# Designing a minibinder for an ApeA N-terminal domain-containing protein

The target, an ApeA N-terminal domain-containing protein from Gammaproteobacteria: MEHYPRQWGNYDGFVKAHAYSRFDFVGGEGDINRFGSRFRLASSFKSLELDGYKEPTENGYSALCRVFLCWSVYEIFLPLMGLKPNNTATLLSKYDSNGLATKIKELDSDNKFYQFIYERVNKKHKTELDKYFNSDPCNPQYLASAIRHIFSHGQLTPNANEVLPETVVSICNLLSEFLIKVMDDSFSAVIDRELAIMQEEY

The starting binder, 78 residues long: MEGMTKEELAKEAKKVAFQVFFESYDKREERPSKELDDAIDLAFGGMRMAYEYKNATKEEIIKEIEKLREMYEKVKKQ

Co-folded model of the target and the binder:
Amino acid sequence: MEHYPRQWGNYDGFVKAHAYSRFDFVGGEGDINRFGSRFRLASSFKSLELDGYKEPTENGYSALCRVFLCWSVYEIFLPLMGLKPNNTATLLSKYDSNGLATKIKELDSDNKFYQFIYERVNKKHKTELDKYFNSDPCNPQYLASAIRHIFSHGQLTPNANEVLPETVVSICNLLSEFLIKVMDDSFSAVIDRELAIMQEEY
Amino acid sequence: MEGMTKEELAKEAKKVAFQVFFESYDKREERPSKELDDAIDLAFGGMRMAYEYKNATKEEIIKEIEKLREMYEKVKKQ
Repeated sequence: MEHYPRQWGNYDGFVKAHAYSRFDFVGGEGDINRFGSRFRLASSFKSLELDGYKEPTENGYSALCRVFLCWSVYEIFLPLMGLKPNNTATLLSKYDSNGLATKIKELDSDNKFYQFIYERVNKKHKTELDKYFNSDPCNPQYLASAIRHIFSHGQLTPNANEVLPETVVSICNLLSEFLIKVMDDSFSAVIDRELAIMQEEY
Repeated sequence: MEGMTKEELAKEAKKVAFQVFFESYDKREERPSKELDDAIDLAFGGMRMAYEYKNATKEEIIKEIEKLREMYEKVKKQ
């Protein structure tokens, strides 16, 4: 199904066959369907429509908004996996978080976007952003969380601290794609595991 | 909303859906509640209908806008 997790079609088939209870999710069918609906929207989101803004600025706001939508999916996704934001290390260990941080740093080569965010977040976010700045192992979800928080309070624009909107778009797309990939992979792996079990015996 | 095309109605639905979405998140940061979580869900539904407006009738889009506007006023009072 377009813009759903890869294994959404097989999940839906199990639900219709009343085989839902075979999956290792925390929560009910309603919680999983809410995740799927939010995921589809965030994955398919293209742009805001802003009167009076130039196209690069509109694209920047759209990319910031997409990070926010992806975070909104992530916050209801984690409970399905029995997780909270503070215990995602094992989940994220499969991903090249340092490589992602390096790509973001190359885009933000003068650190102006980073500095703008750092000044406006709380101590917990600053602790994780320090790791990012120092090239220590870091969790990219906190950069997405910081962007979401500042953007929702109207404090972040695609021109913040003289950063080009195109830079904001590139950074936000990397973060949105990261969150989408984590959620898609994790959801689909649960479905794949059950399909493999069913096919082995029969 | 009389005389609006489906495309014009979809644009309005997007606007109101994002108003509900952002306001609900702002209020939820201070005081979480089921009502704000429901408002966020309604906002996602409104966004989906707006982006897929070709699959809906004008009447369906208008009803969605009315629901979103009503929810927005409720959330603002939080």

Every structure and binding outcome here comes from computational prediction, not measurement.

The site on the target is largely helical. It has a hydrophobic patch made of L41, F45, L48, C65, F68 and L69. Around this lie a basic stretch (R34, R38, R40), a loop running from F45 to D51, and a polar group of E75, R148, H149 and H153. The binder meets this surface with its first two helices. Each mutant is built from, and compared with, the best design so far, called the parent sequence.

## 1. F18R

Against the parent sequence, F18R is predicted to leave a much poorer binder. F18, on helix 1, nestles among target F45, L48, C65 and L69. With arginine, the binder docks differently, and R18 lies against target M198, hydrogen bonding to its backbone. The hydrophobic patch probably cannot accommodate a buried charge.

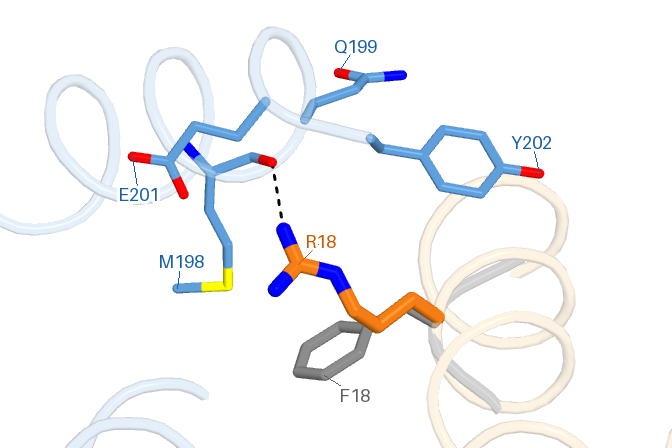
F18R near target M198 and Y202, with the old binder laid onto the new pose, the old side chain gray, the new one orange and target residues blue. Throughout, dashed lines are the polar contacts of just the one model drawn; the text follows the consensus of the predictions, so the two can differ.

## 2. Y25T, R48E, E52D

In this binder, Y25T, R48E and E52D reduce predicted binding. On helix 1, Y25 contacts target F68 and hydrogen bonds to S72 and E75, whereas the short threonine reaches only F68. On helix 2, E48 removes a positive charge beside target R40 without pairing with it, and D52 keeps the salt bridge to R40. Losing the tyrosine is a plausible cause, though it is not tested alone.

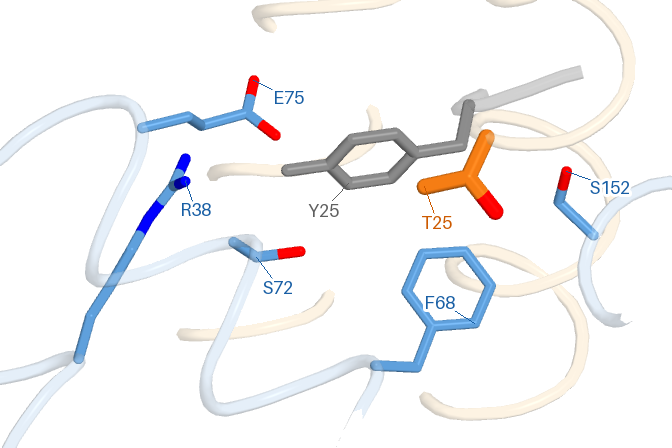
Y25T with target F68, S72 and E75.

## 3. F21L, D37Q, R48E

Under F21L, D37Q and R48E, computed affinity for the target goes down sharply. F21, on helix 1, spans target F68, L69 and S72, but leucine retains only F68. On helix 2, Q37 loses the aspartate's glancing contact with target R38, and E48 only brushes the target. Poorer coverage of the hydrophobic patch may account for the loss.

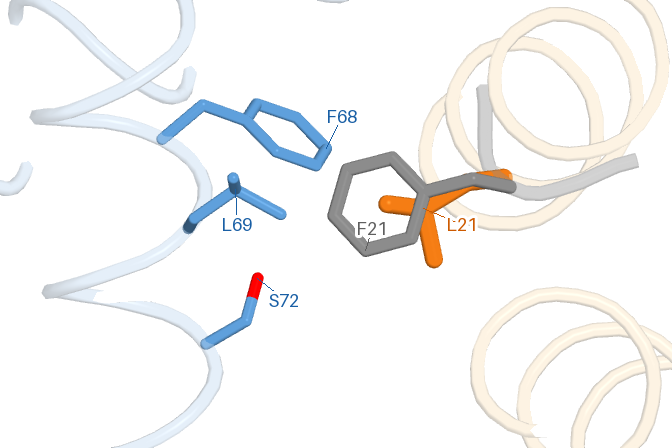
F21L with target F68, L69 and S72.

## 4. E29L

E29L is predicted to make a much poorer binder than the parent sequence. E29, on helix 1, forms a salt bridge with target R148, while leucine merely grazes R148 and E75. Binder Y25 also loses its hydrogen bond to target S72. This charged edge appears to offer little to a hydrophobic side chain.

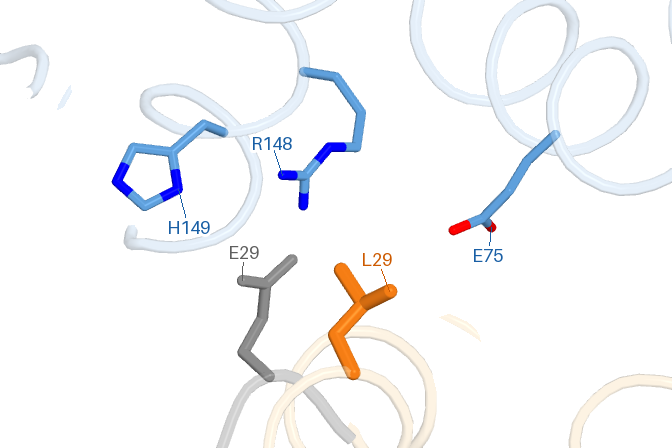
E29L with target E75, R148 and H149.

## 5. Y51Q

In this binder, Y51Q boosts predicted binding. Y51, on helix 2, rests against target L41 and F45 and hydrogen bonds to the S47 backbone. Glutamine instead bonds to target S44, and binder K14 takes up the target S47 backbone. A slimmer polar side chain may fit the start of this loop better than a ring. Y51Q is carried forward.

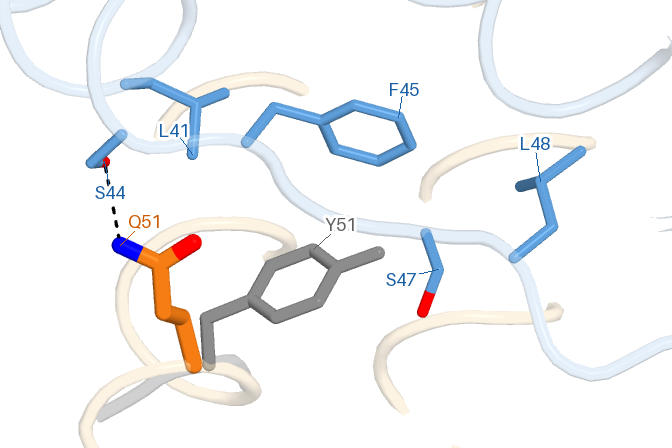
Y51Q with target L41, S44, F45 and S47.

## 6. K14Q, Y25M, M47I

Under K14Q, Y25M and M47I, modelled affinity goes up. On helix 1, Q14 gives up lysine's salt bridge to target E49, but hydrogen bonds to the backbone of both S47 and E49 and lies against L48. M25 stays on target F68 and S72 without tyrosine's hydrogen bonds. On helix 2, I47 keeps target L41 and exchanges L69 for F45.

Elsewhere, binder D37 gains a salt bridge to target R38, and binder Q51 now bonds to the backbone of target S44 and K46. An amide both donates and accepts hydrogen bonds, which may suit the loop, but no single change can be credited. All three enter the parent sequence.

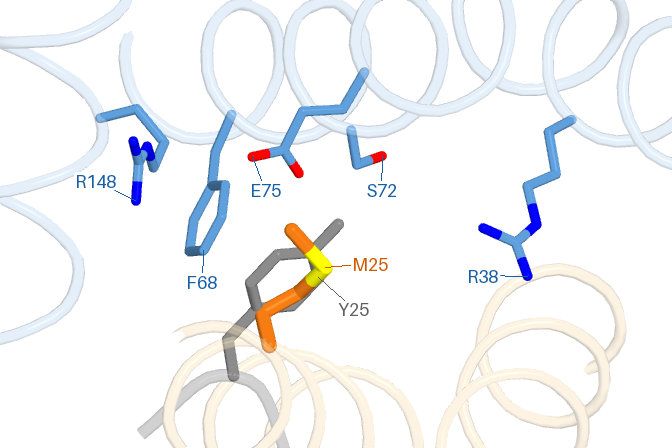
Y25M with target F68, S72 and E75.

## 7. K11R, E29M, I47L

Against the new parent sequence, K11R, E29M and I47L are predicted to leave a poorer binder. R11, on helix 1, preserves the salt bridge to target D51, and L47 trades target F45 for L69. M29 still touches target R148, but lacks glutamate's salt bridge to it and hydrogen bond to H149. As with E29L, the missing charge is a likely contributor.

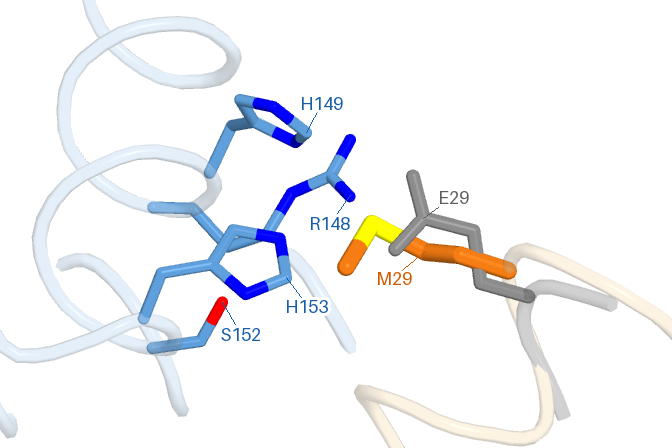
E29M with target R148 and H149.

## 8. F21I

In this binder, F21I reduces computed binding. Isoleucine keeps the contact with target F68 but falls short of L69 and S72, as leucine does in mutant 3. Hydrophobicity alone seems insufficient here, and the breadth of the aromatic ring probably matters.

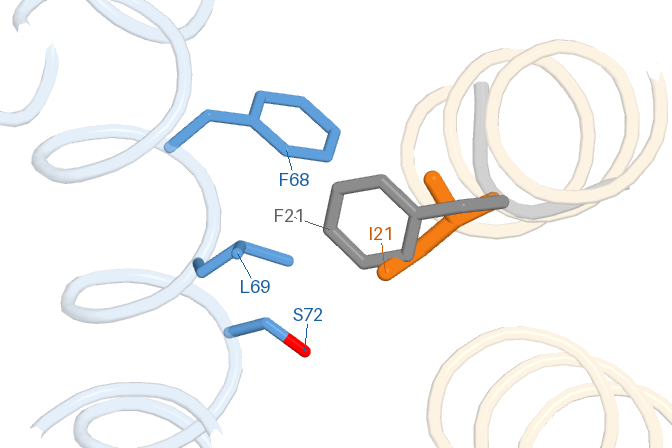
F21I with target F68, L69 and S72.

## 9. Q14H, I47V, Q51V

Under Q14H, I47V and Q51V, expected affinity goes down steeply. In the parent sequence, both glutamines hydrogen bond to the target backbone in and beside the loop, and I47 covers target L41 and F45. Valine has no side-chain group for such bonds. However, the mutant cannot be placed reliably on the target, so there are no new contacts to explain the result.

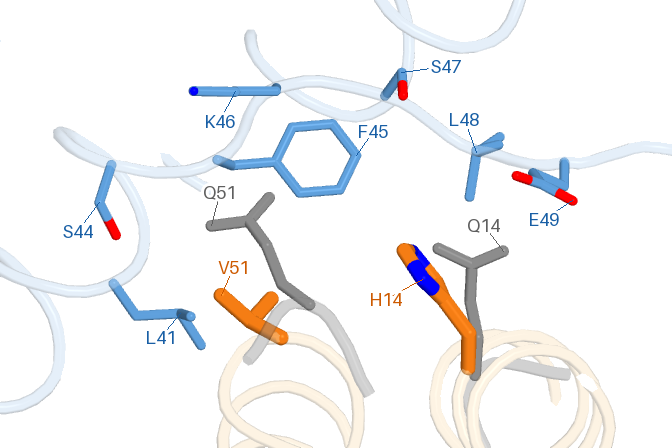
Q14H and Q51V with target S44, K46, S47 and E49.

## 10. F22M, E29R, R48V

F22M, E29R and R48V are predicted to give a far poorer binder than the parent sequence. M22, on helix 1, keeps phenylalanine's contacts with target F68 and F151. V48 retains target L41 and leaves R40. R29 still hydrogen bonds to target H149, but sets a positive charge beside R148. Turning that attraction into repulsion is the likeliest explanation, although the other changes may contribute.

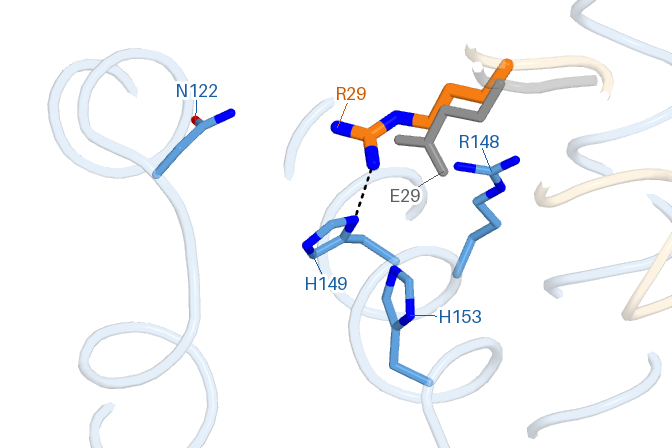
E29R with target R148, H149 and H153.

## 11. Q14K, M25L, Q51Y

In this binder, Q14K, M25L and Q51Y greatly reduce predicted binding. K14 only skims target S47 and E49, where glutamine bonds to the backbone. Y51 returns to target L41 and F45, giving up the backbone bonds to S44 and K46. L25 holds target F68 but loses S72. A looser grip on the loop may underlie much of the decline.

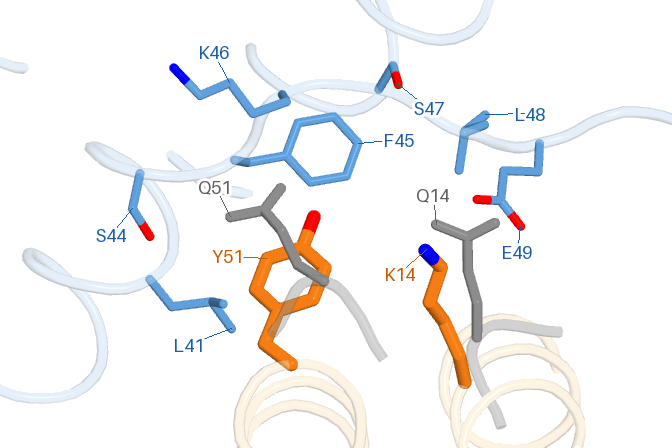
Q51Y and Q14K with target S44, F45, K46, S47 and E49.

## 12. K11Y, F18L, Q51H

Under K11Y, F18L and Q51H, computed affinity falls a long way. Y11 replaces the salt bridge to target D51 with a hydrogen bond to its backbone. H51 shifts from target S44 and K46 to F45 and the S47 backbone. L18 makes only faint contact with target L48 and C65. An underfilled hydrophobic patch is a reasonable suspect, but the effects cannot be separated.

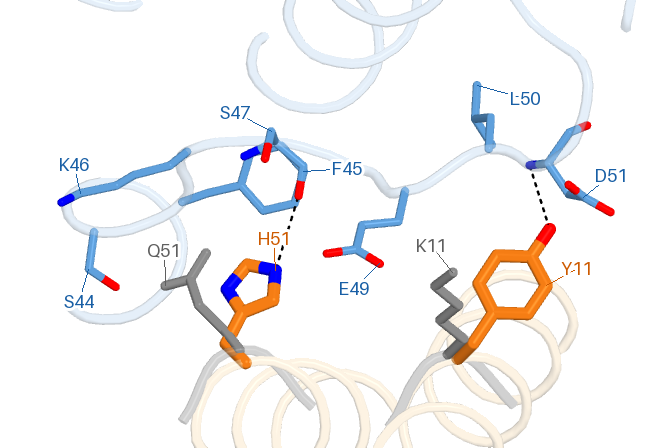
Q51H and K11Y with target F45, S47, E49 and D51.

## 13. R48D

Against the parent sequence, R48D is predicted to leave binding essentially unchanged. Aspartate converts a like-charge encounter with target R40 into a salt bridge and still touches L41, while binder I47 loses its contact with target L41. The new pair may gain little because charges at an interface edge are already well solvated. The parent sequence keeps R48.

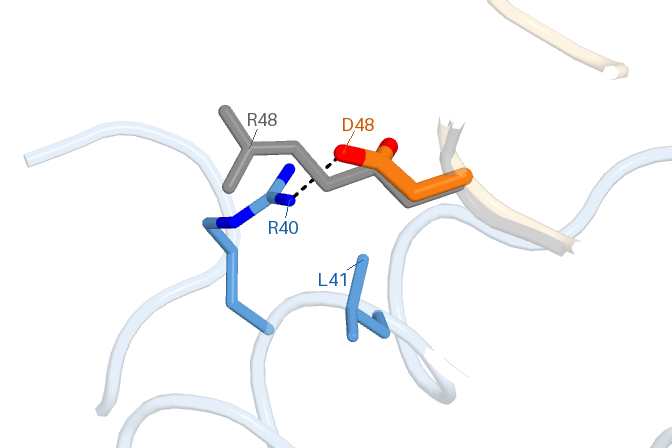
R48D with target R40 and L41.

## 14. D41Y

In this binder, D41Y strongly reduces modelled binding. D41, on helix 2, forms salt bridges with target R34 and R38, whereas tyrosine scarcely reaches R38. Neighboring binder residues D37 and D38 also lose their bridges to target R38 and R34, respectively. A bulky neutral ring appears to disrupt the whole charged network.

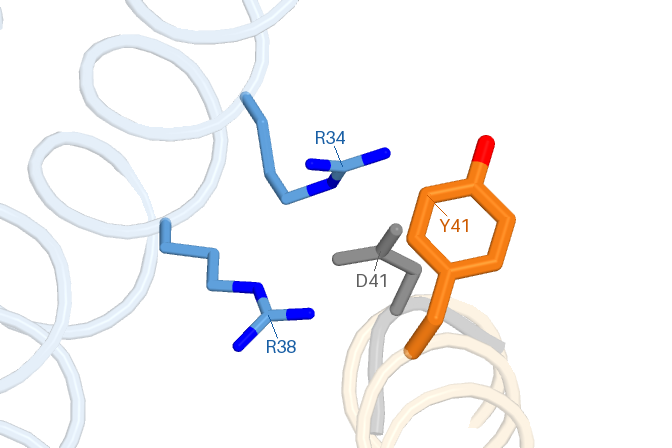
D41Y with target R34 and R38.

## 15. F44Y

Under F44Y, predicted affinity holds roughly steady. F44, on helix 2, sits against target R38, L41, L69 and V73. Tyrosine keeps these contacts and adds hydrogen bonds to target S72 and the L69 backbone. The bonds may only repay the cost of removing the hydroxyl from water. The parent sequence keeps F44.

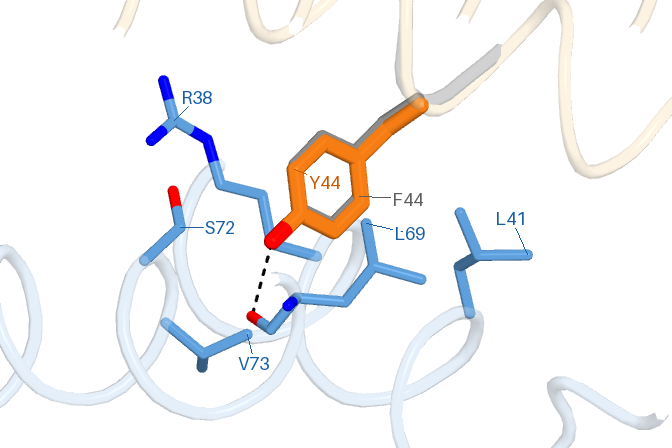
F44Y with target R38, L41, L69, S72 and V73.

## 16. K11N, M25L, E29D

K11N, M25L and E29D are expected to make a much poorer binder than the parent sequence. N11 loses the salt bridge to target D51, and L25 has only light contact with target F68, S72 and R148. D29 keeps the bridge to target R148 but not the hydrogen bond to H149. Each new side chain has less reach, so several losses may add up.

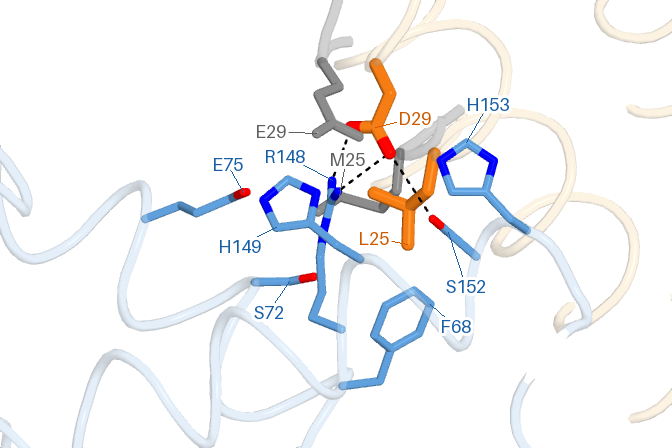
E29D and M25L with target F68, S72, R148 and H149.

## 17. Q51Y

In this binder, Q51Y alone sharply reduces predicted binding. Tyrosine regains target L41 and F45 and keeps a bond to the K46 backbone, but loses the one to S44. Binder Q14 also lets go of target L48 and the E49 backbone. This reversal agrees with mutant 5 and suggests that the ring disturbs how the binder seats against the loop.

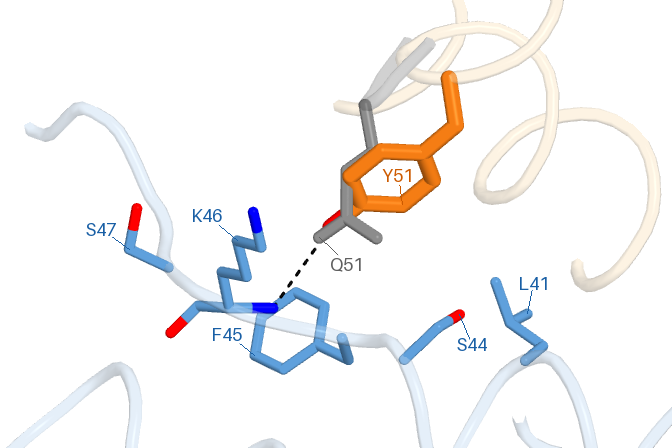
Q51Y with target L41, S44, F45 and K46.

## 18. F18A

Under F18A, computed affinity goes down by a wide margin. Alanine makes no lasting contact where phenylalanine meets target F45, L48, C65 and L69. Since this change introduces no charge, it suggests that the ring itself is needed, in keeping with the arginine and leucine mutants.

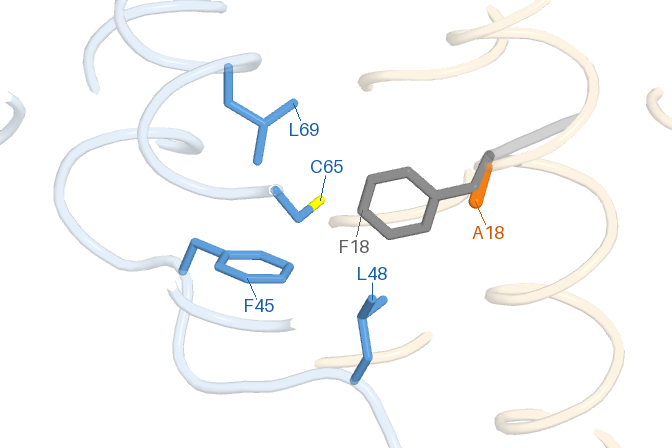
F18A with target F45, L48, C65 and L69.

## The resulting design

The best design is mutant 6, which carries K14Q, Y25M, M47I and Y51Q. It has a confidently modelled interface and is predicted to bind far better than the starting binder.

Its sequence: MEGMTKEELAKEAQKVAFQVFFESMDKREERPSKELDDAIDLAFGGIRMAQEYKNATKEEIIKEIEKLREMYEKVKKQ

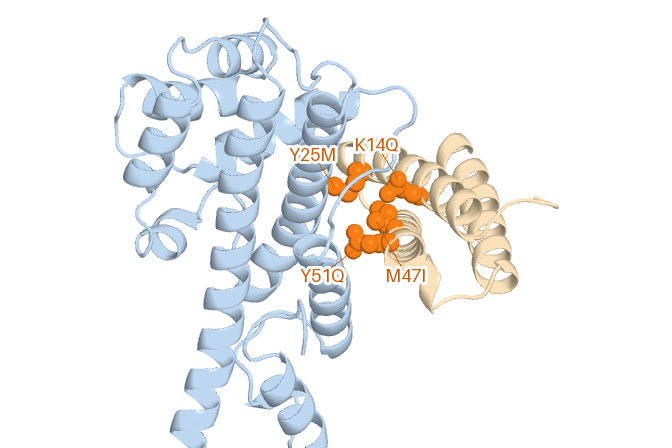
The whole final complex, with the target pale blue, the binder pale orange and the side chains that differ from the start as orange spheres.

## What this target wants from a binder

The predictions favor aromatic rings over the hydrophobic patch. Binder F18 and F21 have the clearest support, and smaller side chains at either position, or arginine at 18, are best avoided. Binder position 44 accepts phenylalanine or tyrosine. Binder F22, M25 and I47 complete this surface, though none is tested alone.

At the charged edges, the predictions favor acids facing particular arginines: binder D41 against target R34 and R38, and binder E29 against target R148. Hydrophobic replacements fare badly at both positions, as does the mutant with a positive charge at 29. Binder K11 pairs with target D51, but its individual worth is unresolved.

Along the target loop, the predictions favor glutamines that hydrogen bond to the backbone. Glutamine is preferred to tyrosine at binder position 51, while support for binder Q14 comes only from combined changes. Extra polar contacts do not always help, since neither a salt bridge from binder position 48 nor hydrogen bonds from position 44 improve predicted binding. The favored binder keeps its rings on the patch, its acids at 29 and 41, and its amides on the loop.